# A minibinder on the strands and loops of an Anaerobacillus chaperonin

The binder covers a stretch of β-strands that mixes nonpolar and charged side chains, along with neighbouring loops and a short helix. This surface belongs to an Anaerobacillus protein annotated as a chaperonin, and the sequence may represent just one domain.

Target sequence: MYQIGDKIITDVEGQQKEAEIVEIEKVFRETDKKGDFVDHGLAILEGGIPSIPLPYEFHDDVLIVHYPESKIEENKDDNKVIYRCKDNAYTLQIDDHRIVVGEDQLNKR

Starting binder, 94 residues: MEWTDEEKIRWLKFFLKRLLYRGVSLELSKTVNVIEDIVKENEGSDDLEAVLKKIKEKAPERLEEVLDLIEELLEEEPEEVASEMRKVVEMLRR

Predicted starting complex, target first:
């Protein structure tokens, strides 16, 4: 398991670079009405949840965000989006700047 | 619906983080980090124009590239959210 403070070597743009993990956040990914993750769906990082300026419900690993209702009156519940936690995002300090990567990138050799 | 200046600043922070997570070049990440740091320092402010002025002063290089990428992200958002963020982007382009 990766922890804040861990120093790793990771591949960035085809070059191996030394990086330090400085932040770890759960990633909440968009799901459809069947509960399946949406391909290329939107992701909300855990640290951004308190900043959401829309009504939301957050409990355990489920985040429900209520977007402003469109003009589609017969589908009022269609304006909410359910996000579920699937994996973590890692902020890596590399020299004087930071990038954010997914767990798959860290597990690559 | 119109967002307050404070809400626009919070959403700008939110989109910058999502941009980094989606992926940007290592070189462009430096510009995004500068903008992100400015926005974090000013979270809670009710003066959006002042925050955007700081961004233009401290991260003028490659700002247009970051804005283009934010607009690409906005294509994936509900229009009510995207329209408000486009206002912020336009203020930065001016």
């Amino acid at each position: 398991m990766y922890q804040i403070g861990d120093k790793i070597i990771t591949d960035v743009e085809g070059q191996q670079k030394e990086a330090e993990i400085v932040e770890i956040e759960k990633v909440f990914r968009e799901t459809d009405k069947k509960g399946d993750f949406v391909d290329h769906g939107l992701a909300i990082l855990e640290g951004g949840i308190p900043s959401i300026p829309l009504p939301y419900e957050f409990h355990d690993d489920v985040l429900i965000v209520h977007y402003p209702e469109s003009k589609i009156e017969e589908n009022k519940d269609d304006n909410k989006v359910i996000y579920r936690c699937k994996d973590n995002a890692y902020t890596l300090q590399i020299d004087d700047h930071r990038i954010v990567v997914g767990e798959d990138q860290l597990n690559k050799r | 619906m119109e967002w307050t200046d404070e809400e626009k600043i919070r959403w700008l922070k939110f989109f910058l983080k999502r941009l980094l997570y989606r992926g940007v070049s290592l070189e462009l990440s430096k510009t995004v980090n500068v903008i992100e740091d400015i926005v974090k320092e000013n979270e809670g402010s009710d003066d959006l124009e002042a925050v955007l002025k700081k961004i233009k002063e401290k991260a003028p290089e490659r700002l247009e590239e970051v804005l283009d990428l934010i607009e690409e992200l906005l294509e994936e958002e509900p229009e009510e959210v995207a329209s408000e963020m486009r206002k912020v982007v336009e203020m930065l382009r001016r």

All structures and binding effects described here come from computation, not from measurement.

The binder's helix 1 runs from the target's Pro53 across the strands to Val100, while helix 2 lies beside the target's Glu13, His97 and Arg98. Every swap is in the binder. Each variant is built on, and compared with, the reference: the best design up to that point, initially the starting sequence.

## The Ser51 and Pro53 patch

Variant 1 pairs Met1 to Ala with Arg10 to Gln, which is predicted to render the binder neither more nor less potent at binding the target. Met1, in the binder's N-terminal loop, only grazes the target's Pro68, and Ala has no lasting contact. In helix 1, Arg10 rests against the target's Ser51 and Pro53, whereas the shorter Gln reaches only Ser51. The lost contacts seem to be worth little. Neither swap is kept.

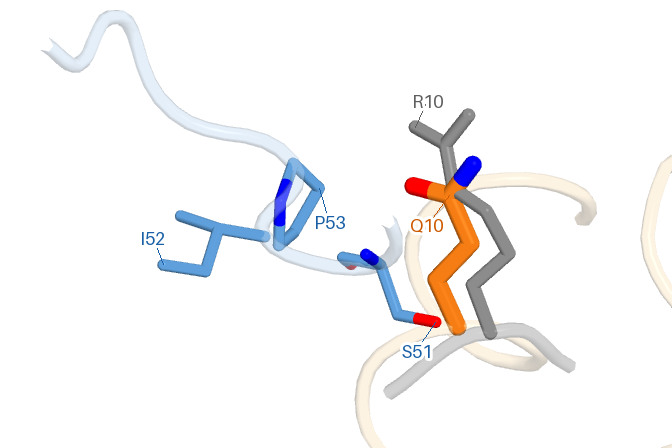
Arg10 to Gln beside target Ser51, Ile52 and Pro53, with the old side chain gray, the new one orange and target residues blue. These views use one predicted model apiece and draw its polar contacts as dashes; the description keeps to bonds found in a majority of the models.

Variant 2, Tyr in place of Trp11 together with Phe14 to Trp, is judged a better binder than the reference in the model. Trp11 covers the target's Pro53 and Leu54, while Tyr retains Pro53 alone. At position 14, the larger ring keeps the target's Ile44 and adds Gly48. Elsewhere, binder Trp3, Tyr21 and Glu80 pick up target Pro53, Val101 and Tyr67, respectively. The gain may reflect a better overall fit, and neither swap can claim it alone. This becomes the reference.

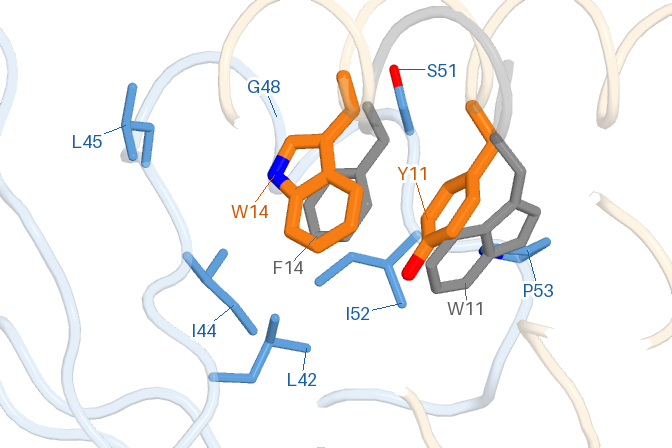
Trp11 to Tyr and Phe14 to Trp, with target Ile44, Gly48 and Pro53 among the residues drawn.

## The strands around Val27 and Val100

Variant 3 combines Trp14 to Ser with Tyr21 to Phe, and likely favors complex formation according to the prediction. Ser14 leaves the target's Ile44 and only brushes Gly48. Phe21, in helix 1, gives up the tyrosine's hydrogen bond to target Arg29 but stays on the nonpolar patch of Val27, Leu45, Ala89, Val100 and Val101. The contacts, which mostly shrink, do not explain the gain. Both swaps are carried forward, so the reference now has Tyr11, Ser14 and Phe21.

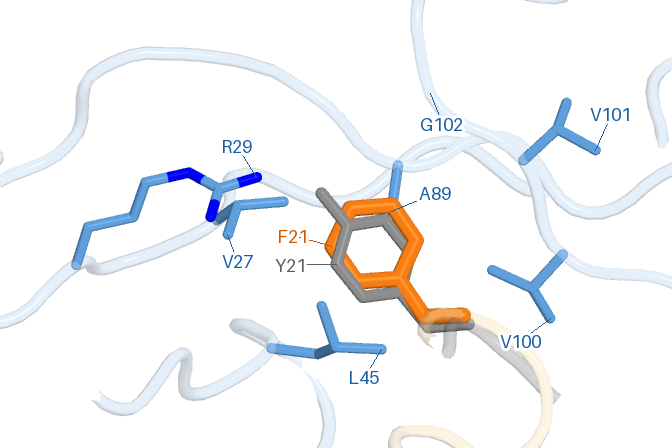
Tyr21 to Phe among target Val27, Arg29, Leu45, Ala89, Val100 and Val101.

Variant 4 is Phe21 to Lys with Glu77 to Tyr. Predicted binding verdict: worsened. The lysine's carbon chain still meets the target's Val27, Leu45 and Ala89, but it loses Val100 and Val101 and brings a positive charge near Arg29. In a binder loop, Tyr77 makes only slight contact with target Leu42, which Glu77 lies against. Poorer nonpolar cover and charge repulsion are plausible causes. The reference stands.

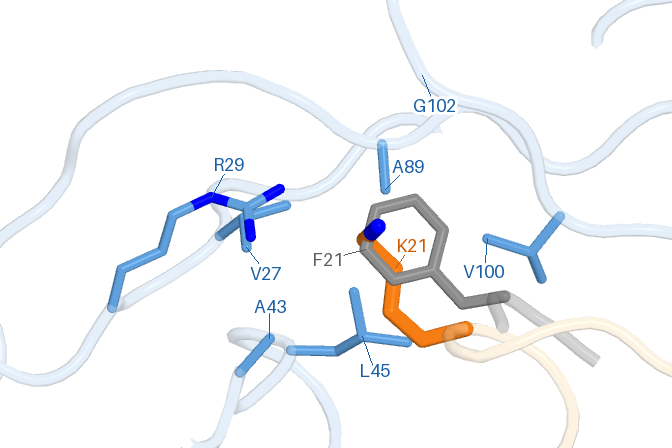
Phe21 to Lys near target Val27, Arg29, Leu45, Ala89 and Val100.

Variant 5, Phe21 to Gln with Pro78 to Val, probably binds much less strongly, as modelled. Of the target's nonpolar patch, Gln21 reaches only Val100. Loop residue Val78 keeps the proline's contact with target Tyr67 and adds Lys71, although nearby binder Glu80 loses some of its hold. Gln is uncharged, which suggests that uncovering the patch is costly even without repulsion. Both swaps are dropped.

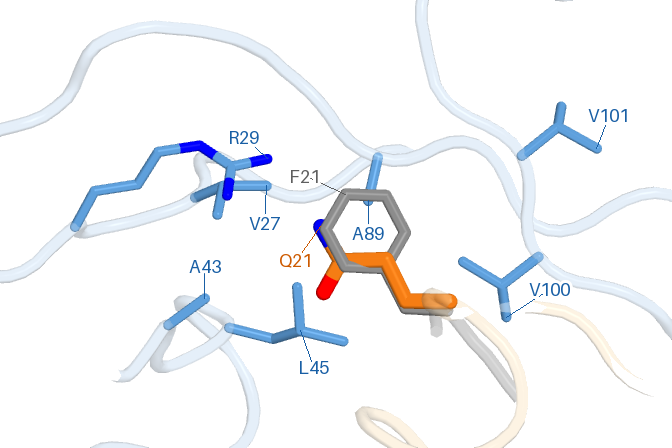
Phe21 to Gln, with target Val27, Leu45, Ala89, Val100 and Val101 around it.

## Helix 2 and the charged edges of the strands

In variant 6, the computed effect of Leu26 to Phe plus Pro78 to Arg is neutral. Leu26, in helix 2, sits against the target's Val12, Glu13 and His97. Phe loses the side-chain contact with Glu13, keeps the backbone hydrogen bond to it, and extends to the target's Lys17, Ile94 and Ile99. Arg78 stays on target Tyr67 and forms a salt bridge with target Glu30. Binder Glu80 again loses contacts, which may offset these additions. The reference is unchanged.

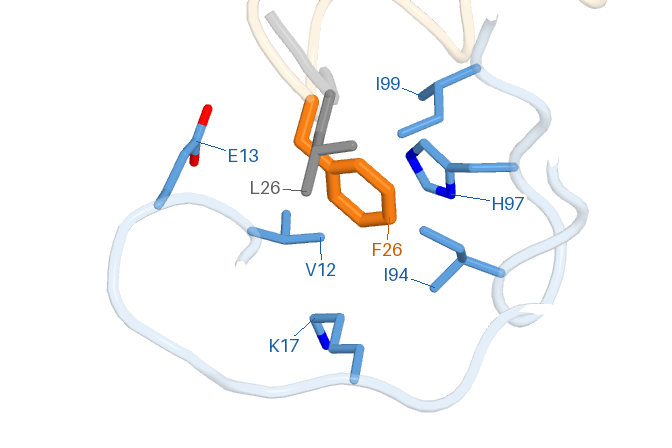
Leu26 to Phe among target Val12, Glu13, Lys17, Ile94, His97 and Ile99.

Variant 7, Lys17 to Arg with Leu20 to Arg in helix 1, is predicted to render the binder far less potent at binding. Arg17 preserves the lysine's salt bridges to the target's Glu23 and Glu25. Arg20 still touches target Val100, as Leu does, but places its charge beside target Arg98. That repulsion is the more obvious suspect, though the two swaps are not separated. Neither is kept.

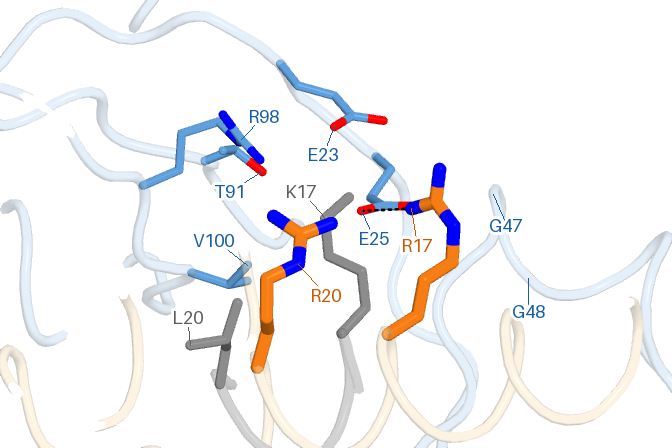
Lys17 to Arg and Leu20 to Arg, with target Glu23, Glu25, Arg98 and Val100.

Variant 8, Phe21 to Asp with Glu36 to Lys, is judged far worse than the reference in predicted binding. The model cannot place this binder reliably, so its new contacts are unknown. The swaps remove the ring from the target's nonpolar patch and reverse a helix 2 charge that pairs with target Arg98. Either could be damaging, and both are discarded.

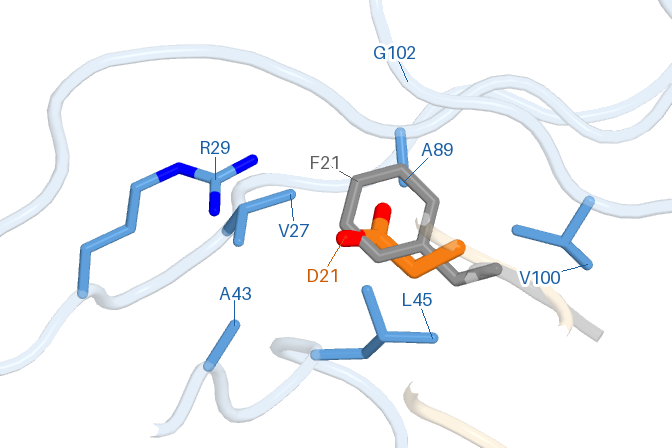
Phe21 to Asp, shown with target Val27, Arg29, Leu45, Ala89 and Val100.

Variant 9, Lys17 to Arg with Phe21 to Arg, likely disfavors complex formation in the model. Arg17 again bridges the target's Glu23 and Glu25, and adds a hydrogen bond to Thr91. Arg21 retains target Leu45, Val100 and Val101, but leaves Val27 and Ala89 and approaches the similarly charged Arg29. The resemblance to Lys21 points toward position 21, although Arg17 is not cleared. The reference stays.

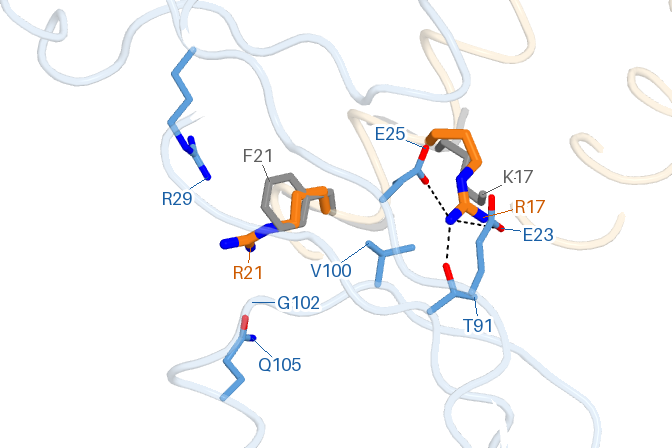
Lys17 to Arg and Phe21 to Arg, with target Glu23, Glu25, Arg29, Thr91 and Val100.

Variant 10 makes Lys30 to Arg and Asn33 to Asp, both in helix 2. Predicted binding verdict: greatly worsened. Arg30 trades the lysine's contact with target His97 for a salt bridge to Asp96. Asp33 keeps the asparagine's hydrogen bond to the backbone of target Arg98, and adds a salt bridge to that residue and a contact with His97. These apparently favorable contacts do not account for the large drop. Both swaps are dropped.

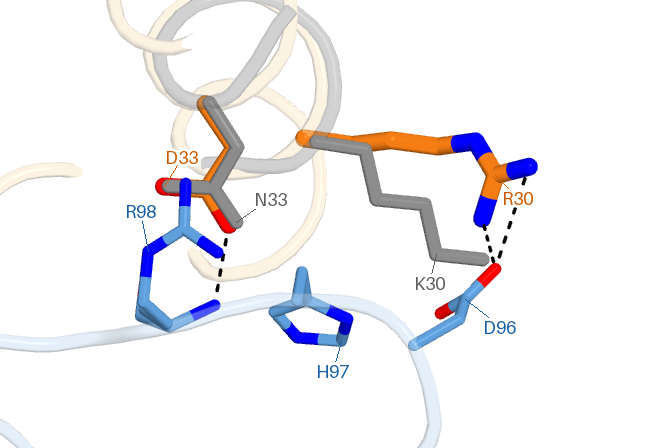
Lys30 to Arg and Asn33 to Asp facing target Asp96, His97 and Arg98.

## Leu42, Arg98 and the neighbouring surface

Variant 11, Glu43 to Gly with Glu77 to Gln, probably binds about as strongly as the reference, going by the model. Both positions are in binder loops. Glu43 hardly reaches the target's Ser51 and Gly has no persistent contact, while Gln77 loosens the contact with target Leu42. Neither acidic group appears essential at this rim. The reference is retained.

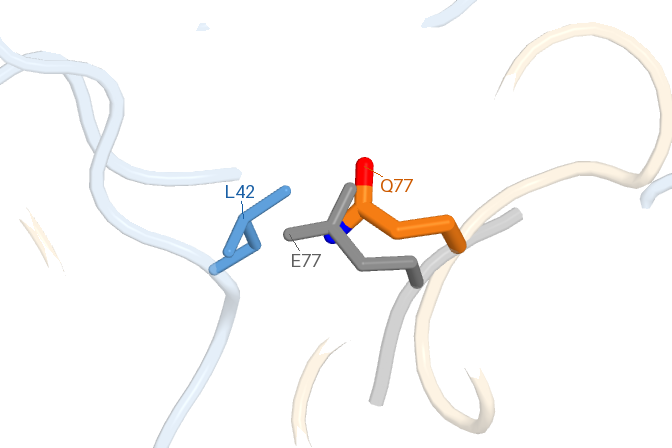
Glu77 to Gln next to target Leu42.

In variant 12, the modelled effect of Ser25 to Ala plus Glu36 to Asp is a reduction in binding. Loop position 25 only skims the target's Glu13 with either side chain. Asp36 has the same charge as Glu but is one carbon shorter, and the salt bridge to target Arg98 disappears. Reach therefore seems to matter as well as charge, though Ala25 may contribute. Neither swap is kept.

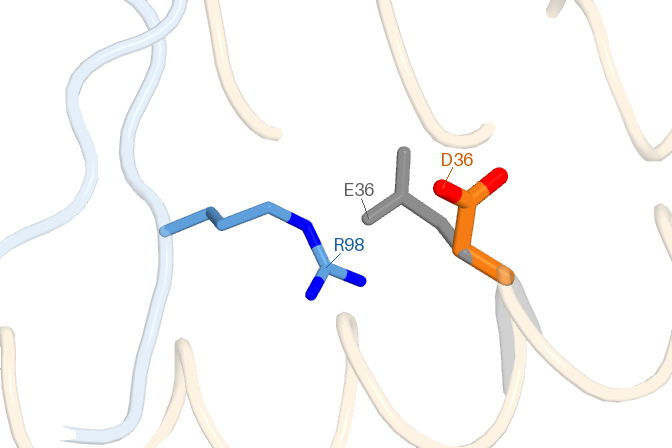
Glu36 to Asp beside target Arg98.

Variant 13, Trp3 to Phe with Phe21 to Asp, is expected to render the binder much less potent at binding. Near the binder's N-terminus, Phe3 lies on target Pro53 just as Trp does. Asp21 forms a salt bridge with target Arg29 but keeps only Val100 from the nonpolar patch. A complementary charge is apparently a poor exchange for the ring. The reference stands.

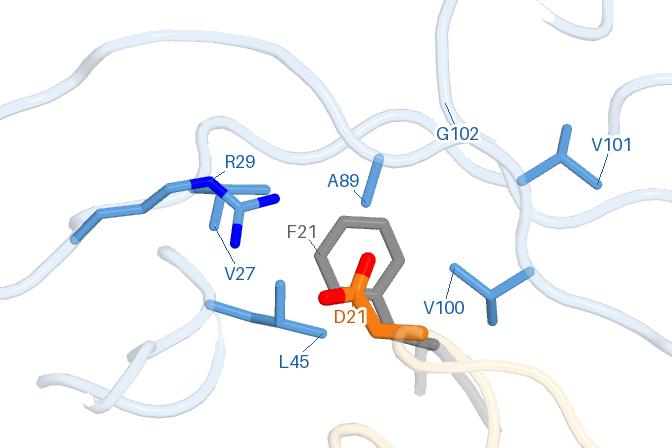
Phe21 to Asp near target Val27, Arg29, Leu45, Ala89 and Val100.

Variant 14, Leu20 to Phe with Glu77 to Leu, is judged worse than the reference in computed binding. Phe20 keeps the target's Val100 and adds Ile99, while Leu77 meets target Leu42 as Glu does. No contact loss explains the result, so extra nonpolar surface is no guarantee of a gain. Both swaps are set aside.

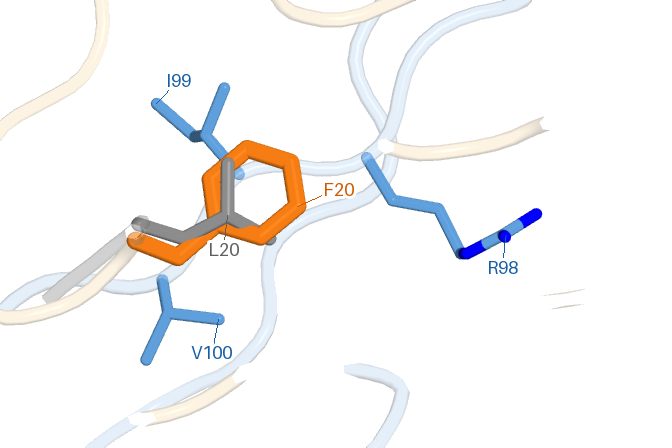
Leu20 to Phe alongside target Arg98, Ile99 and Val100.

Variant 15, Leu26 to Lys with Glu80 to Tyr, likely disfavors complex formation, by prediction. Lys26 loses its side-chain contacts with the target's Val12 and Glu13 and brings its charge near the target's own Lys17. Glu80, in helix 5, touches target Leu54 and Tyr67 and hydrogen-bonds to the Glu69 backbone and to both the backbone and side chain of Ser70. Tyr80 keeps only Leu54. Either change could explain the decline, and neither is kept.

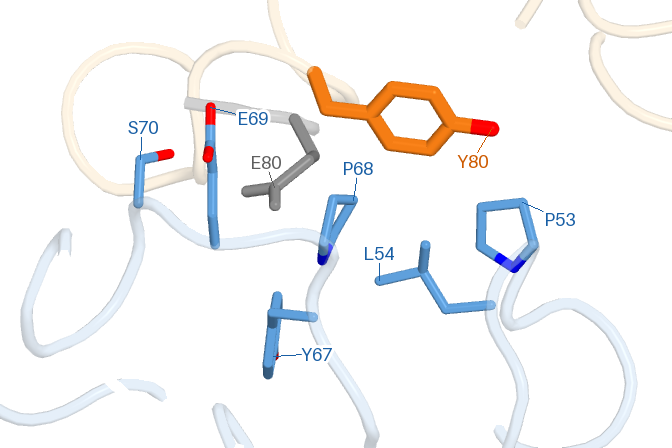
Glu80 to Tyr near target Leu54, Tyr67, Glu69 and Ser70.

## Along the face of helix 1

Variant 16 is Tyr11 to Trp with Phe21 to Tyr. Predicted binding verdict: steady. Trp11 covers the target's Ser51, Ile52 and Pro53, as Tyr does in the reference. Tyr21 covers the whole nonpolar patch and regains its hydrogen bond to target Arg29. The reference stays, but the comparison is informative: this variant differs from the starting binder only by Phe14 to Ser. Because it matches the twice-improved reference, Ser14 probably supplies much of the predicted gain.

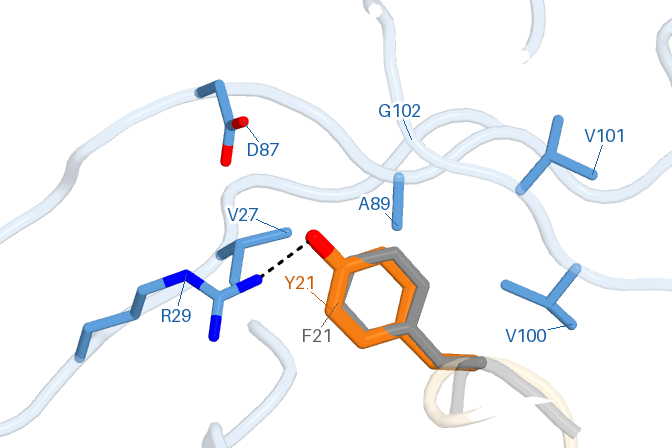
Phe21 to Tyr among target Val27, Arg29, Ala89, Val100 and Val101.

Variant 17, Glu7 to Lys with Lys17 to Asn, probably binds far less strongly, according to the model. Lys7 keeps the glutamate's contact with target Pro53. The short, neutral Asn17 loses the salt bridges to target Glu23 and Glu25 and only grazes Leu45. Leaving that acidic pair without a partner is the likelier cause. Both swaps are dropped.

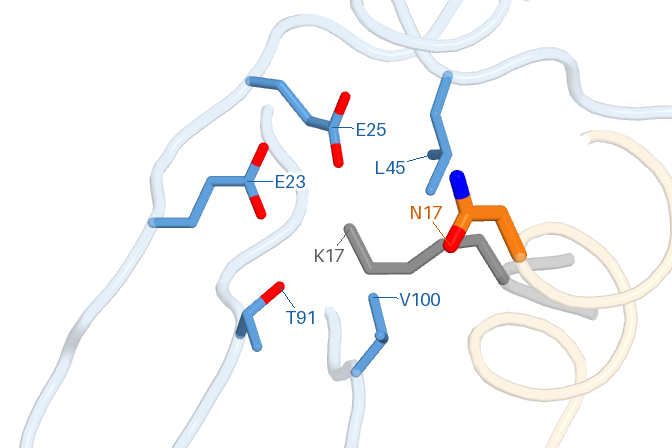
Lys17 to Asn, with target Glu23, Glu25 and Leu45.

In variant 18, the predicted effect of Phe21 to Glu plus Glu80 to Lys is a large reduction in binding. Like Asp, Glu21 pairs with the target's Arg29 and retains only Val100 of the patch. Lys80 loses the hydrogen bonds to the target's Glu69 and Ser70 and makes no lasting contact. The binder also shifts on the target, plausibly because two attachment points weaken together. Neither swap is kept.

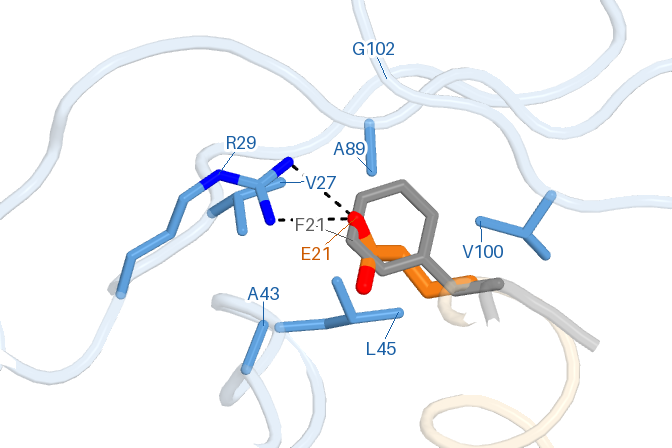
Phe21 to Glu near target Val27, Arg29, Leu45, Ala89 and Val100.

## What the target surface asks of a binder

The best design overall is variant 3, which differs from the start by Trp11 to Tyr, Phe14 to Ser and Tyr21 to Phe. Its predicted binding is far better than the starting binder's, and its interface is modelled with confidence.

Final binder: MEWTDEEKIRYLKSFLKRLLFRGVSLELSKTVNVIEDIVKENEGSDDLEAVLKKIKEKAPERLEEVLDLIEELLEEEPEEVASEMRKVVEMLRR

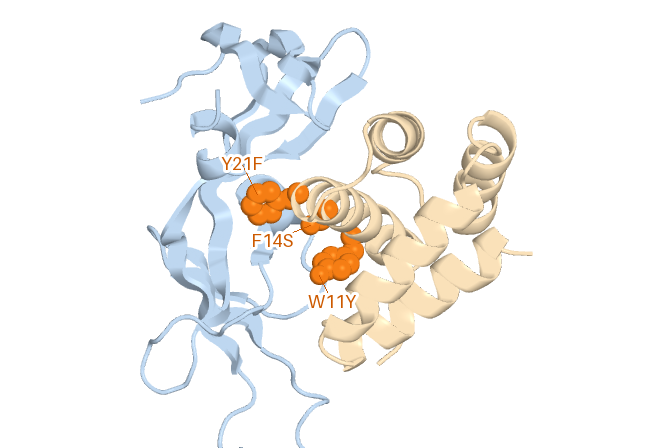
The whole final complex, with the target pale blue, the binder pale orange and the side chains that differ from the start as orange spheres.

Most swaps come in pairs, so advice on single positions is inference. The predictions most consistently favor an aromatic ring, Phe or Tyr, at binder position 21, over the target's Val27, Leu45, Ala89, Val100 and Val101. Every variant with Lys, Arg, Gln, Asp or Glu there fares worse. They also favor small Ser over a bulky ring at position 14, and accept Tyr or Trp at position 11 against target Pro53.

Around this core, the predictions favor binder Lys17 for the target's Glu23 and Glu25, Leu20 on Val100, and Leu or Phe at position 26 beside Val12. Facing the target's His97 and Arg98, they favor keeping binder Lys30, Asn33 and the long acidic Glu36. Binder Glu80 suits the target's Glu69 and Ser70 loop, while binder positions 1, 10 and 43 appear tolerant.

The predictions argue against placing positive charges beside the target's Arg29, Arg98 or Lys17, against shortening side chains that form salt bridges, and above all against trading the aromatic cover of the nonpolar patch for a new charge pair.